Side-chain variants of a minibinder against Streptomyces MbtH

The starting design was a 94-residue minibinder that rested its third and fourth helices against the MbtH protein from Streptomyces. All structures and outcomes described here were computed, and no binding was measured.

Target sequence: MDENTRYQVLRNDEEQYSLWPADIEVPAGWQPVGKEGTEAECSAYVDEVWTDMRPKSLRERMENAGA

Starting design: SKEARRFIRFLRANRGDKLLVLRAVKRELKRLIKKAPGNYLVQENAKRLLKLIDPIGDDVEPSEEQVETLIESLENIYEKSLKAMEEFEARLAQ

Backbone model:
């Protein structure tokens, strides 16, 4: 909720990202990427690394077809 | 689940009406954000997809490629984010 709450960044097999409270069990299908911090710090990390919202499988198909 | 699959089928059946798809996906993303307070996986993914498509505007016809991206990205939110949160919450209730 506030900037004192500690979060981590999760990623799934389609290279989608999300924030998750650092002290809560990680949901199935999601894996920690190793980034932890405040909500603002984790959100900034995701903004930097997740620039293409397309699921990985779709992105690869579209990029291969367009190459 | 059943409703999510029906909505995806609706969007695919209507993918030729590109503005309809754009507007319907925007509306659904806003609904997901509003109805799931504290559902981090769903809210975060829906907010980011909405942030990506919001600059297109409601009256600008998306390309065929953009329509496919909207439909598949929303389907992935249902399959990877919403489903995971539902399963996680079901485990906590045990």
């Amino acid at each position: 909720m506030d900037e004192n709450t500690r979060y981590q960044v999760l990623r799934n097999d389609e290279e989608q990202y999300s924030l998750w409270p650092a002290d809560i069990e990680v949901p199935a299908g999601w894996q920690p990427v190793g980034k932890e911090g405040t909500e603002a710090e984790c959100s900034a990390y995701v903004d930097e690394v997740w620039t293409d919202m397309r699921p990985k499988s779709l992105r690869e198909r579209m990029e291969n077809a367009g190459a | 689940s059943k409703e999510a699959r029906r909505f995806i089928r609706f969007l695919r059946a209507n993918r030729g009406d590109k503005l309809l798809v754009l507007r319907a996906v925007k509306r659904e993303l806003k609904r997901l954000i509003k109805k799931a307070p504290g559902n981090y996986l769903v809210q975060e993914n829906a907010k980011r997809l909405l942030k990506l498509i919001d600059p297109i505007g409601d009256d600008v016809e998306p390309s065929e490629e953009q329509v496919e991206t909207l439909i598949e990205s929303l389907e992935n939110i249902y399959e990877k984010s919403l489903k995971a949160m539902e399963e996680f919450e079901a485990r906590l209730a045990q």

On binder helix 3, Tyr40 lay against target Tyr7 and Pro21, Leu41 against target Trp20, Pro27 and Trp30, and Glu44 against target Ser18 and Leu19. Binder Asn45 hydrogen-bonded to the backbone of a target strand, and binder Arg48 and Leu52 continued the interface toward target Trp50 and Met53. Helix 4 ran from target Met62 to target Trp20 and Ile24, with its Glu72, Lys80 and Arg91 forming salt bridges to target Arg61, Asp13 and Glu25, respectively. Each design was made from, and compared with, the best one up to that point, called the template.

(1) Leu41→Lys + Arg48→Val + Leu49→Gly gave a much lower predicted affinity, and the binder could not be placed reliably. In the template, binder Leu41 met a hydrophobic patch, binder Arg48 formed a salt bridge with target Asp47 and a hydrogen bond with target Ser43, and binder Leu49 grazed target Met53. A charge in the patch, the loss of the salt bridge or a helix-weakening glycine could each have been responsible.

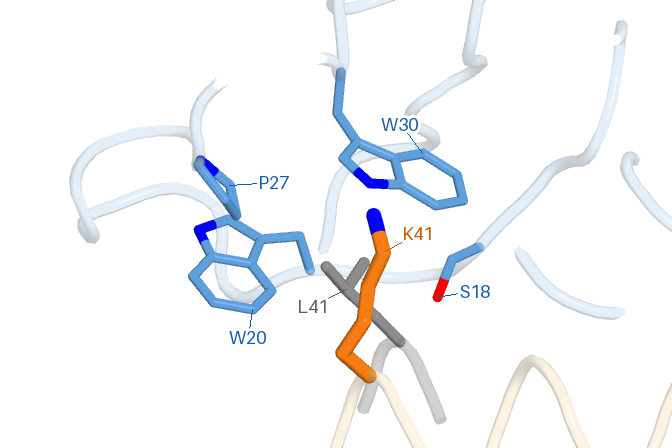
Leu41→Lys laid onto the template's pose near target Trp20, Pro27 and Trp30, with the old side chain in gray, the new one in orange and target residues in blue. These views use one predicted model apiece and draw its polar contacts as dashes; a bond that most other predictions lack is treated as absent in the text.

(2) With Tyr40→Val, predicted affinity was far lower. The tyrosine had rested on target Tyr7 and Pro21 and made a backbone hydrogen bond to target Ser18, whereas the variant had no dependable binding mode. Valine is short and β-branched, and probably could not reach the two target rings.

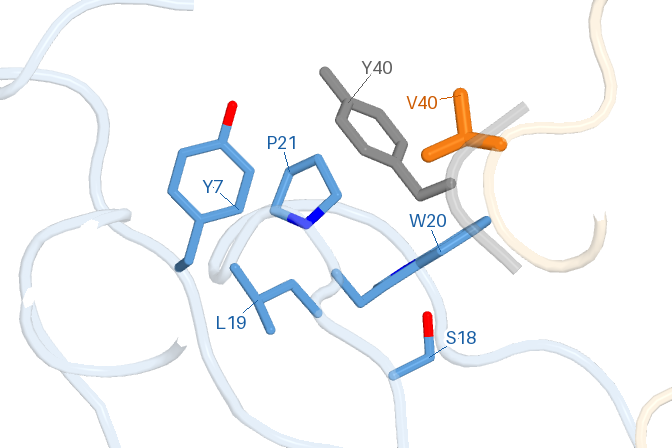
Tyr40→Val laid onto the template's pose, with target Tyr7, Ser18 and Pro21.

(3) Tyr40→Glu also lowered predicted affinity sharply, leaving the binder's position uncertain. Glutamate is longer than valine, but its carboxylate was presumably a poor substitute for the broad surface that tyrosine offered to target Tyr7 and Pro21.

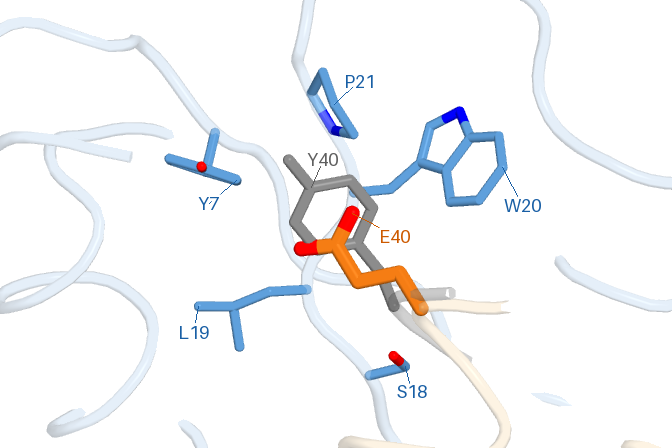
Tyr40→Glu laid onto the template's pose, with target Tyr7, Trp20 and Pro21.

(4) Glu44→Ser + Ser81→Leu + Phe88→Ile left predicted affinity far below the template's, with no trustworthy model of the complex. Binder Phe88 had covered target Trp20, Ile24 and Glu25, and binder Glu44 had lain on target Ser18 and Leu19, so smaller residues may have cost packing at both sites. Leucine may also have crowded target Trp30, which binder Ser81 only brushed. These effects could not be separated.

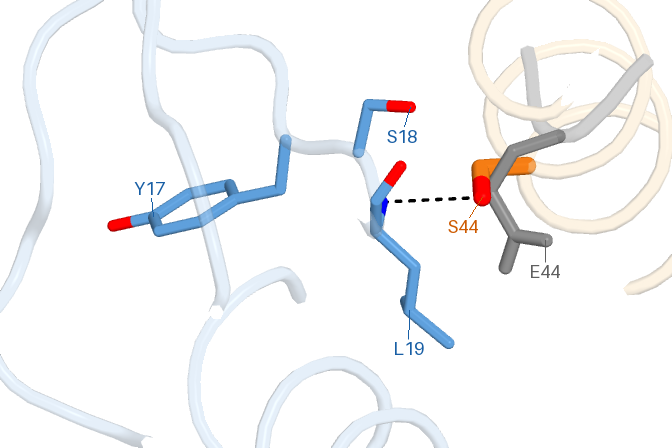
Glu44→Ser beside target Tyr17, Ser18 and Leu19.

(5) For Ala84→Ile, predicted affinity was lower. The alanine had made marginal contact with target Pro27, Ala28 and Trp30, and no reliable arrangement emerged for the isoleucine. The space beside this target loop may be too tight for a bulky, branched residue, since a light contact need not mean there is a cavity to fill.

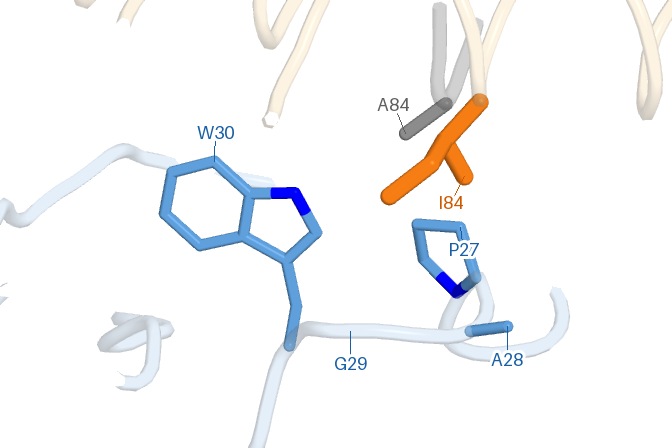
Ala84→Ile beside target Pro27, Ala28 and Trp30.

(6) Asn76→Tyr lowered predicted affinity. Binder Asn76 had sat against target Glu14 and Pro55, where two loops approach each other. The variant's placement was too uncertain to show new contacts, but a compact polar amide plausibly suited this junction better than a large ring.

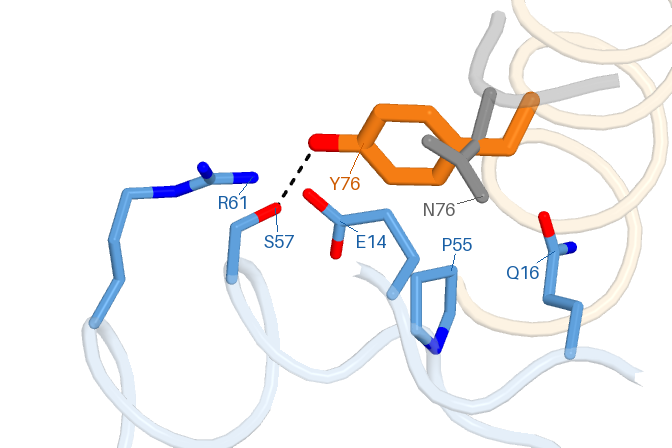
Asn76→Tyr among target Glu14, Gln16 and Pro55.

(7) The design with Glu44→Phe + Ser81→Leu + Ala84→Leu had a much lower predicted affinity and no well-defined pose. All three edits added hydrophobic bulk, one over target Ser18 and Leu19 and two where small residues had skimmed target Trp30. Crowding was a plausible cause, although this design alone could not locate it.

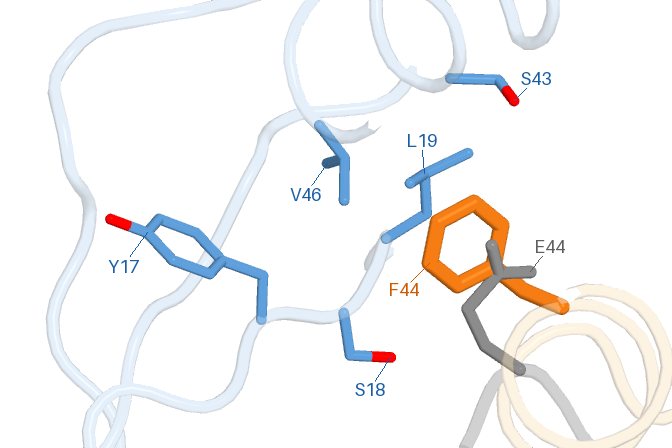
Glu44→Phe with target Tyr17, Ser18, Leu19 and Val46.

(8) Glu72→Ala left predicted affinity essentially unchanged, and the edit was not kept. The glutamate had touched target Leu58 and formed a salt bridge with target Arg61, while the alanine rested on target Pro55 instead. Either the ion pair contributed little, as is common when one is exposed to water, or the new packing offset its loss.

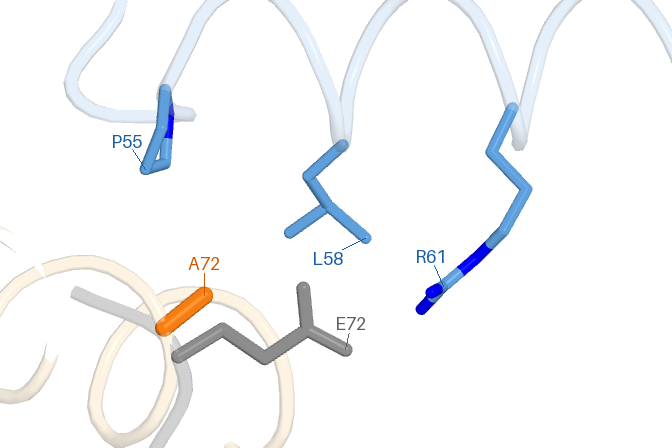
Glu72→Ala near target Pro55, Leu58 and Arg61.

(9) After Thr69→Arg + Asn76→Tyr + Arg91→Lys, predicted affinity was lower, and the complex could not be modelled with confidence. The first edit put a positive charge where threonine had met target Arg54, and the last altered the salt-bridge partner of target Glu25. Asn76→Tyr had been unfavorable alone and may have been enough to explain the result. The starting design remained the template.

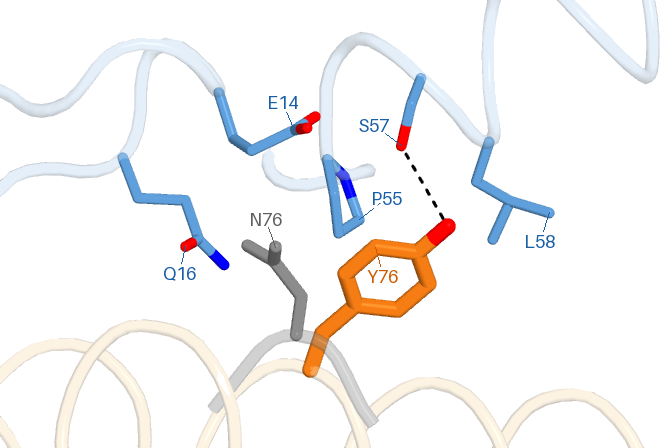
Asn76→Tyr with target Glu14, Gln16, Pro55 and Leu58.

(10) Glu44→Phe by itself gave a much higher predicted affinity, and this design became the template. The ring kept the contacts with target Ser18 and Leu19 and extended to target Tyr17 and Val46, a largely nonpolar surface that probably suited it better than a carboxylate. Binder Arg48 exchanged its hydrogen bond to target Ser43 for one to the backbone of target Trp50 and also reached target Met53, while binder Glu65 gained contact with target Arg54. Binder Tyr40 lost its backbone hydrogen bond, and binder Leu41 its contact with target Pro27. The drop in design 7 therefore appeared to stem from one or both of the accompanying leucines.

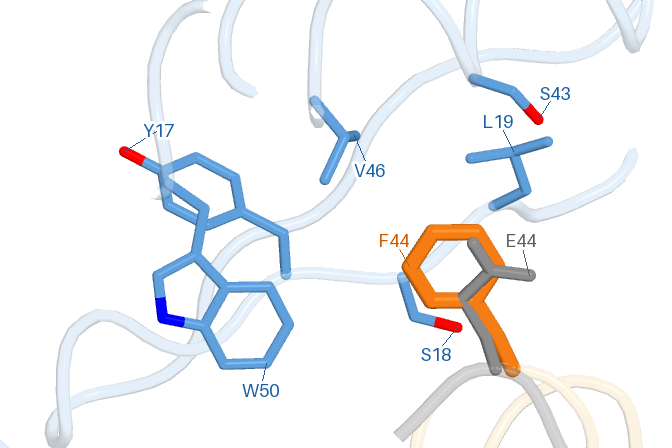
Glu44→Phe with target Tyr17, Leu19, Val46 and Trp50.

(11) Leu41→Val made predicted affinity far lower than that of the new template. Valine still touched target Trp20 and Trp30, and binder Asn76 picked up a contact with target Pro55, so the contacts did not explain the loss. The shorter side chain may have fitted less snugly against the tryptophans, and valine is also less favorable in a helix.

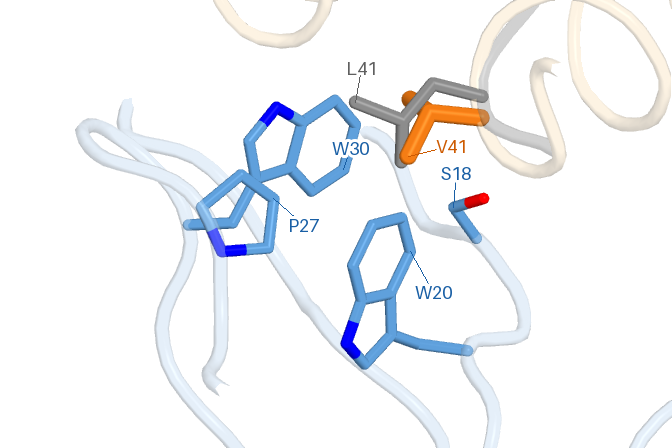
Leu41→Val beside target Trp20, Pro27 and Trp30.

(12) With Asn45→Leu, predicted affinity fell. The leucine lay against target Trp30 and Trp50 but could not replace the asparagine's hydrogen bond to the backbone of target Tyr17. Added hydrophobic contact apparently did not compensate for depriving a backbone polar group of its partner.

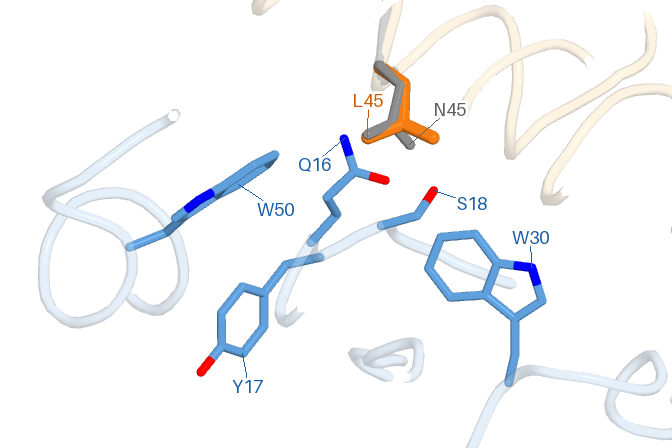
Asn45→Leu among target Tyr17, Trp30 and Trp50.

(13) Thr69→Asn resulted in a lower predicted affinity. Both residues touched target Arg54, but binder Glu65, one helical turn away, lost its own contact with that arginine. Threonine's shape and methyl group may have supported the local packing better than the more polar amide.

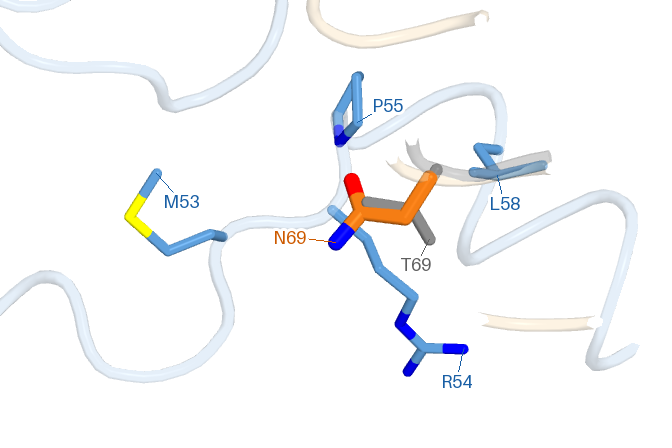
Thr69→Asn near target Met53, Arg54 and Pro55.

(14) Leu52→Tyr raised predicted affinity and was carried forward alongside Glu44→Phe. Like the leucine, the tyrosine lay on target Met53, and the favorable pairing of aromatic rings with methionine sulfur may account for some of the gain. Elsewhere, binder Lys51 formed a salt bridge with target Asp47, binder Thr69 reached target Met53, and binder Lys80 met target Glu14.

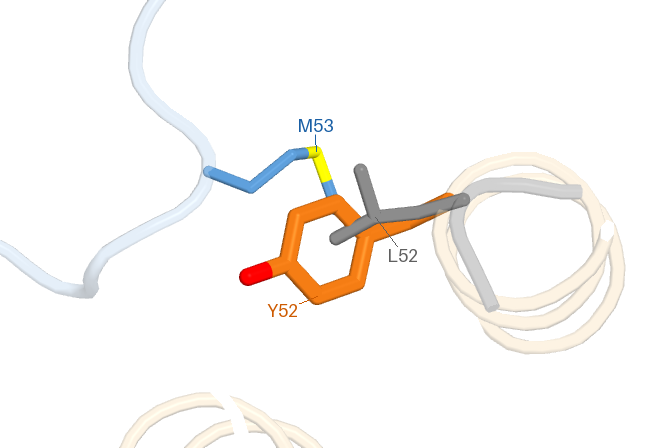
Leu52→Tyr beside target Met53.

(15) For Pro55→Glu + Glu65→Val + Glu72→Asp, predicted affinity was higher, and all three edits entered the template. Binder position 55 had no persistent target contact before or after, although removing a proline may have stabilized helix 3. Binder Val65 retained the contacts with target Arg54 and Met62. Binder Asp72 kept the salt bridge to target Arg61 while its packing shifted from target Leu58 to target Pro55. The gain could not be assigned to any one edit.

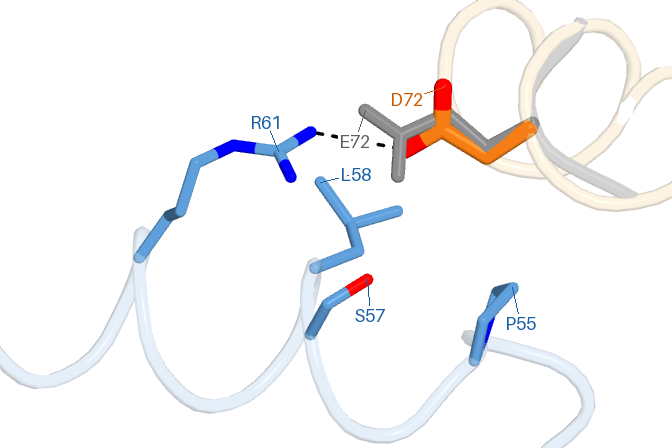
Glu72→Asp near target Pro55, Leu58 and Arg61.

(16) Tyr40→Arg made no appreciable difference to predicted affinity, and the template was retained. Arginine preserved the packing against target Trp20 and Pro21 and hydrogen-bonded to target Tyr7, on which the tyrosine had rested. Binder Phe88 lost contact with target Ile24. Arginine's long chain and flat guanidinium may supply reach and surface that valine and glutamate lacked, though those two were tested on an earlier template.

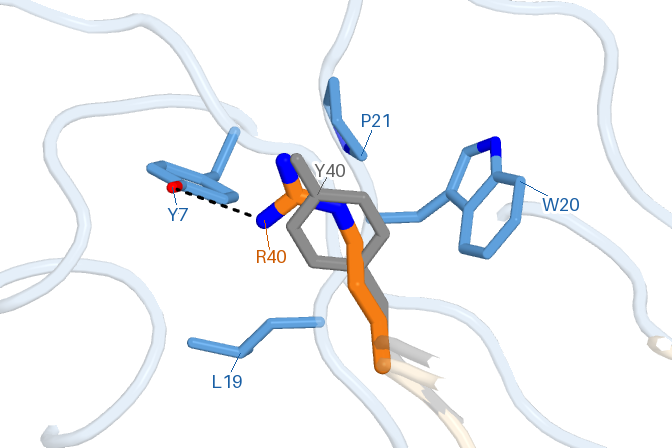
Tyr40→Arg with target Tyr7, Trp20 and Pro21.

Design 15 was the best overall, carrying Glu44→Phe + Leu52→Tyr + Pro55→Glu + Glu65→Val + Glu72→Asp. Its predicted affinity was much higher than that of the starting design, and its interface was modelled with confidence.

Final design: SKEARRFIRFLRANRGDKLLVLRAVKRELKRLIKKAPGNYLVQFNAKRLLKYIDEIGDDVEPSEVQVETLIDSLENIYEKSLKAMEEFEARLAQ

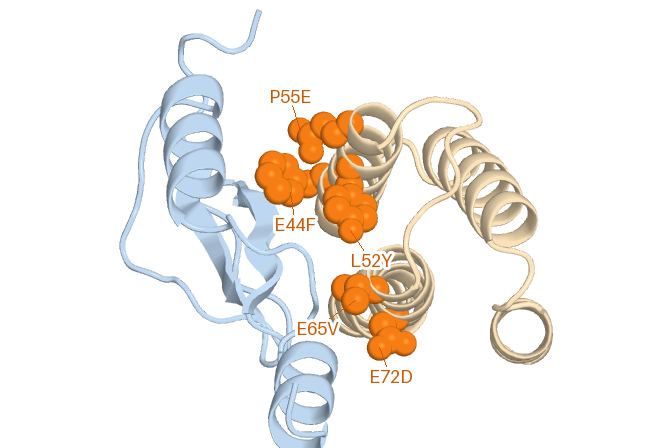
The whole final complex, with the target in pale blue, the binder in pale orange and the side chains that differ from the starting design as orange spheres.

Against this target, the predictions favored an interface centered on binder helix 3. They preferred phenylalanine at position 44 over target Tyr17, Leu19 and Val46, leucine at 41 against target Trp20 and Trp30, and tyrosine at 52 on target Met53. Binder position 40 called for a large side chain with a flat group, either tyrosine or arginine, and position 45 for asparagine's hydrogen bond to the target backbone. On helix 4, they favored threonine at 69 and asparagine at 76, while position 72 tolerated change. Binder Glu55, Val65 and Asp72 were supported only as a set. The best design also kept binder Phe88 on target Trp20 and basic residues opposite target Asp13, Glu25 and Asp47, though none of these was tested alone. The predictions disfavored valine at binder position 40 or 41, glutamate at 40, leucine in place of the hydrogen bond at 45, and added bulk at 76, 84 and possibly 81, where the binder lay close to the target's loops.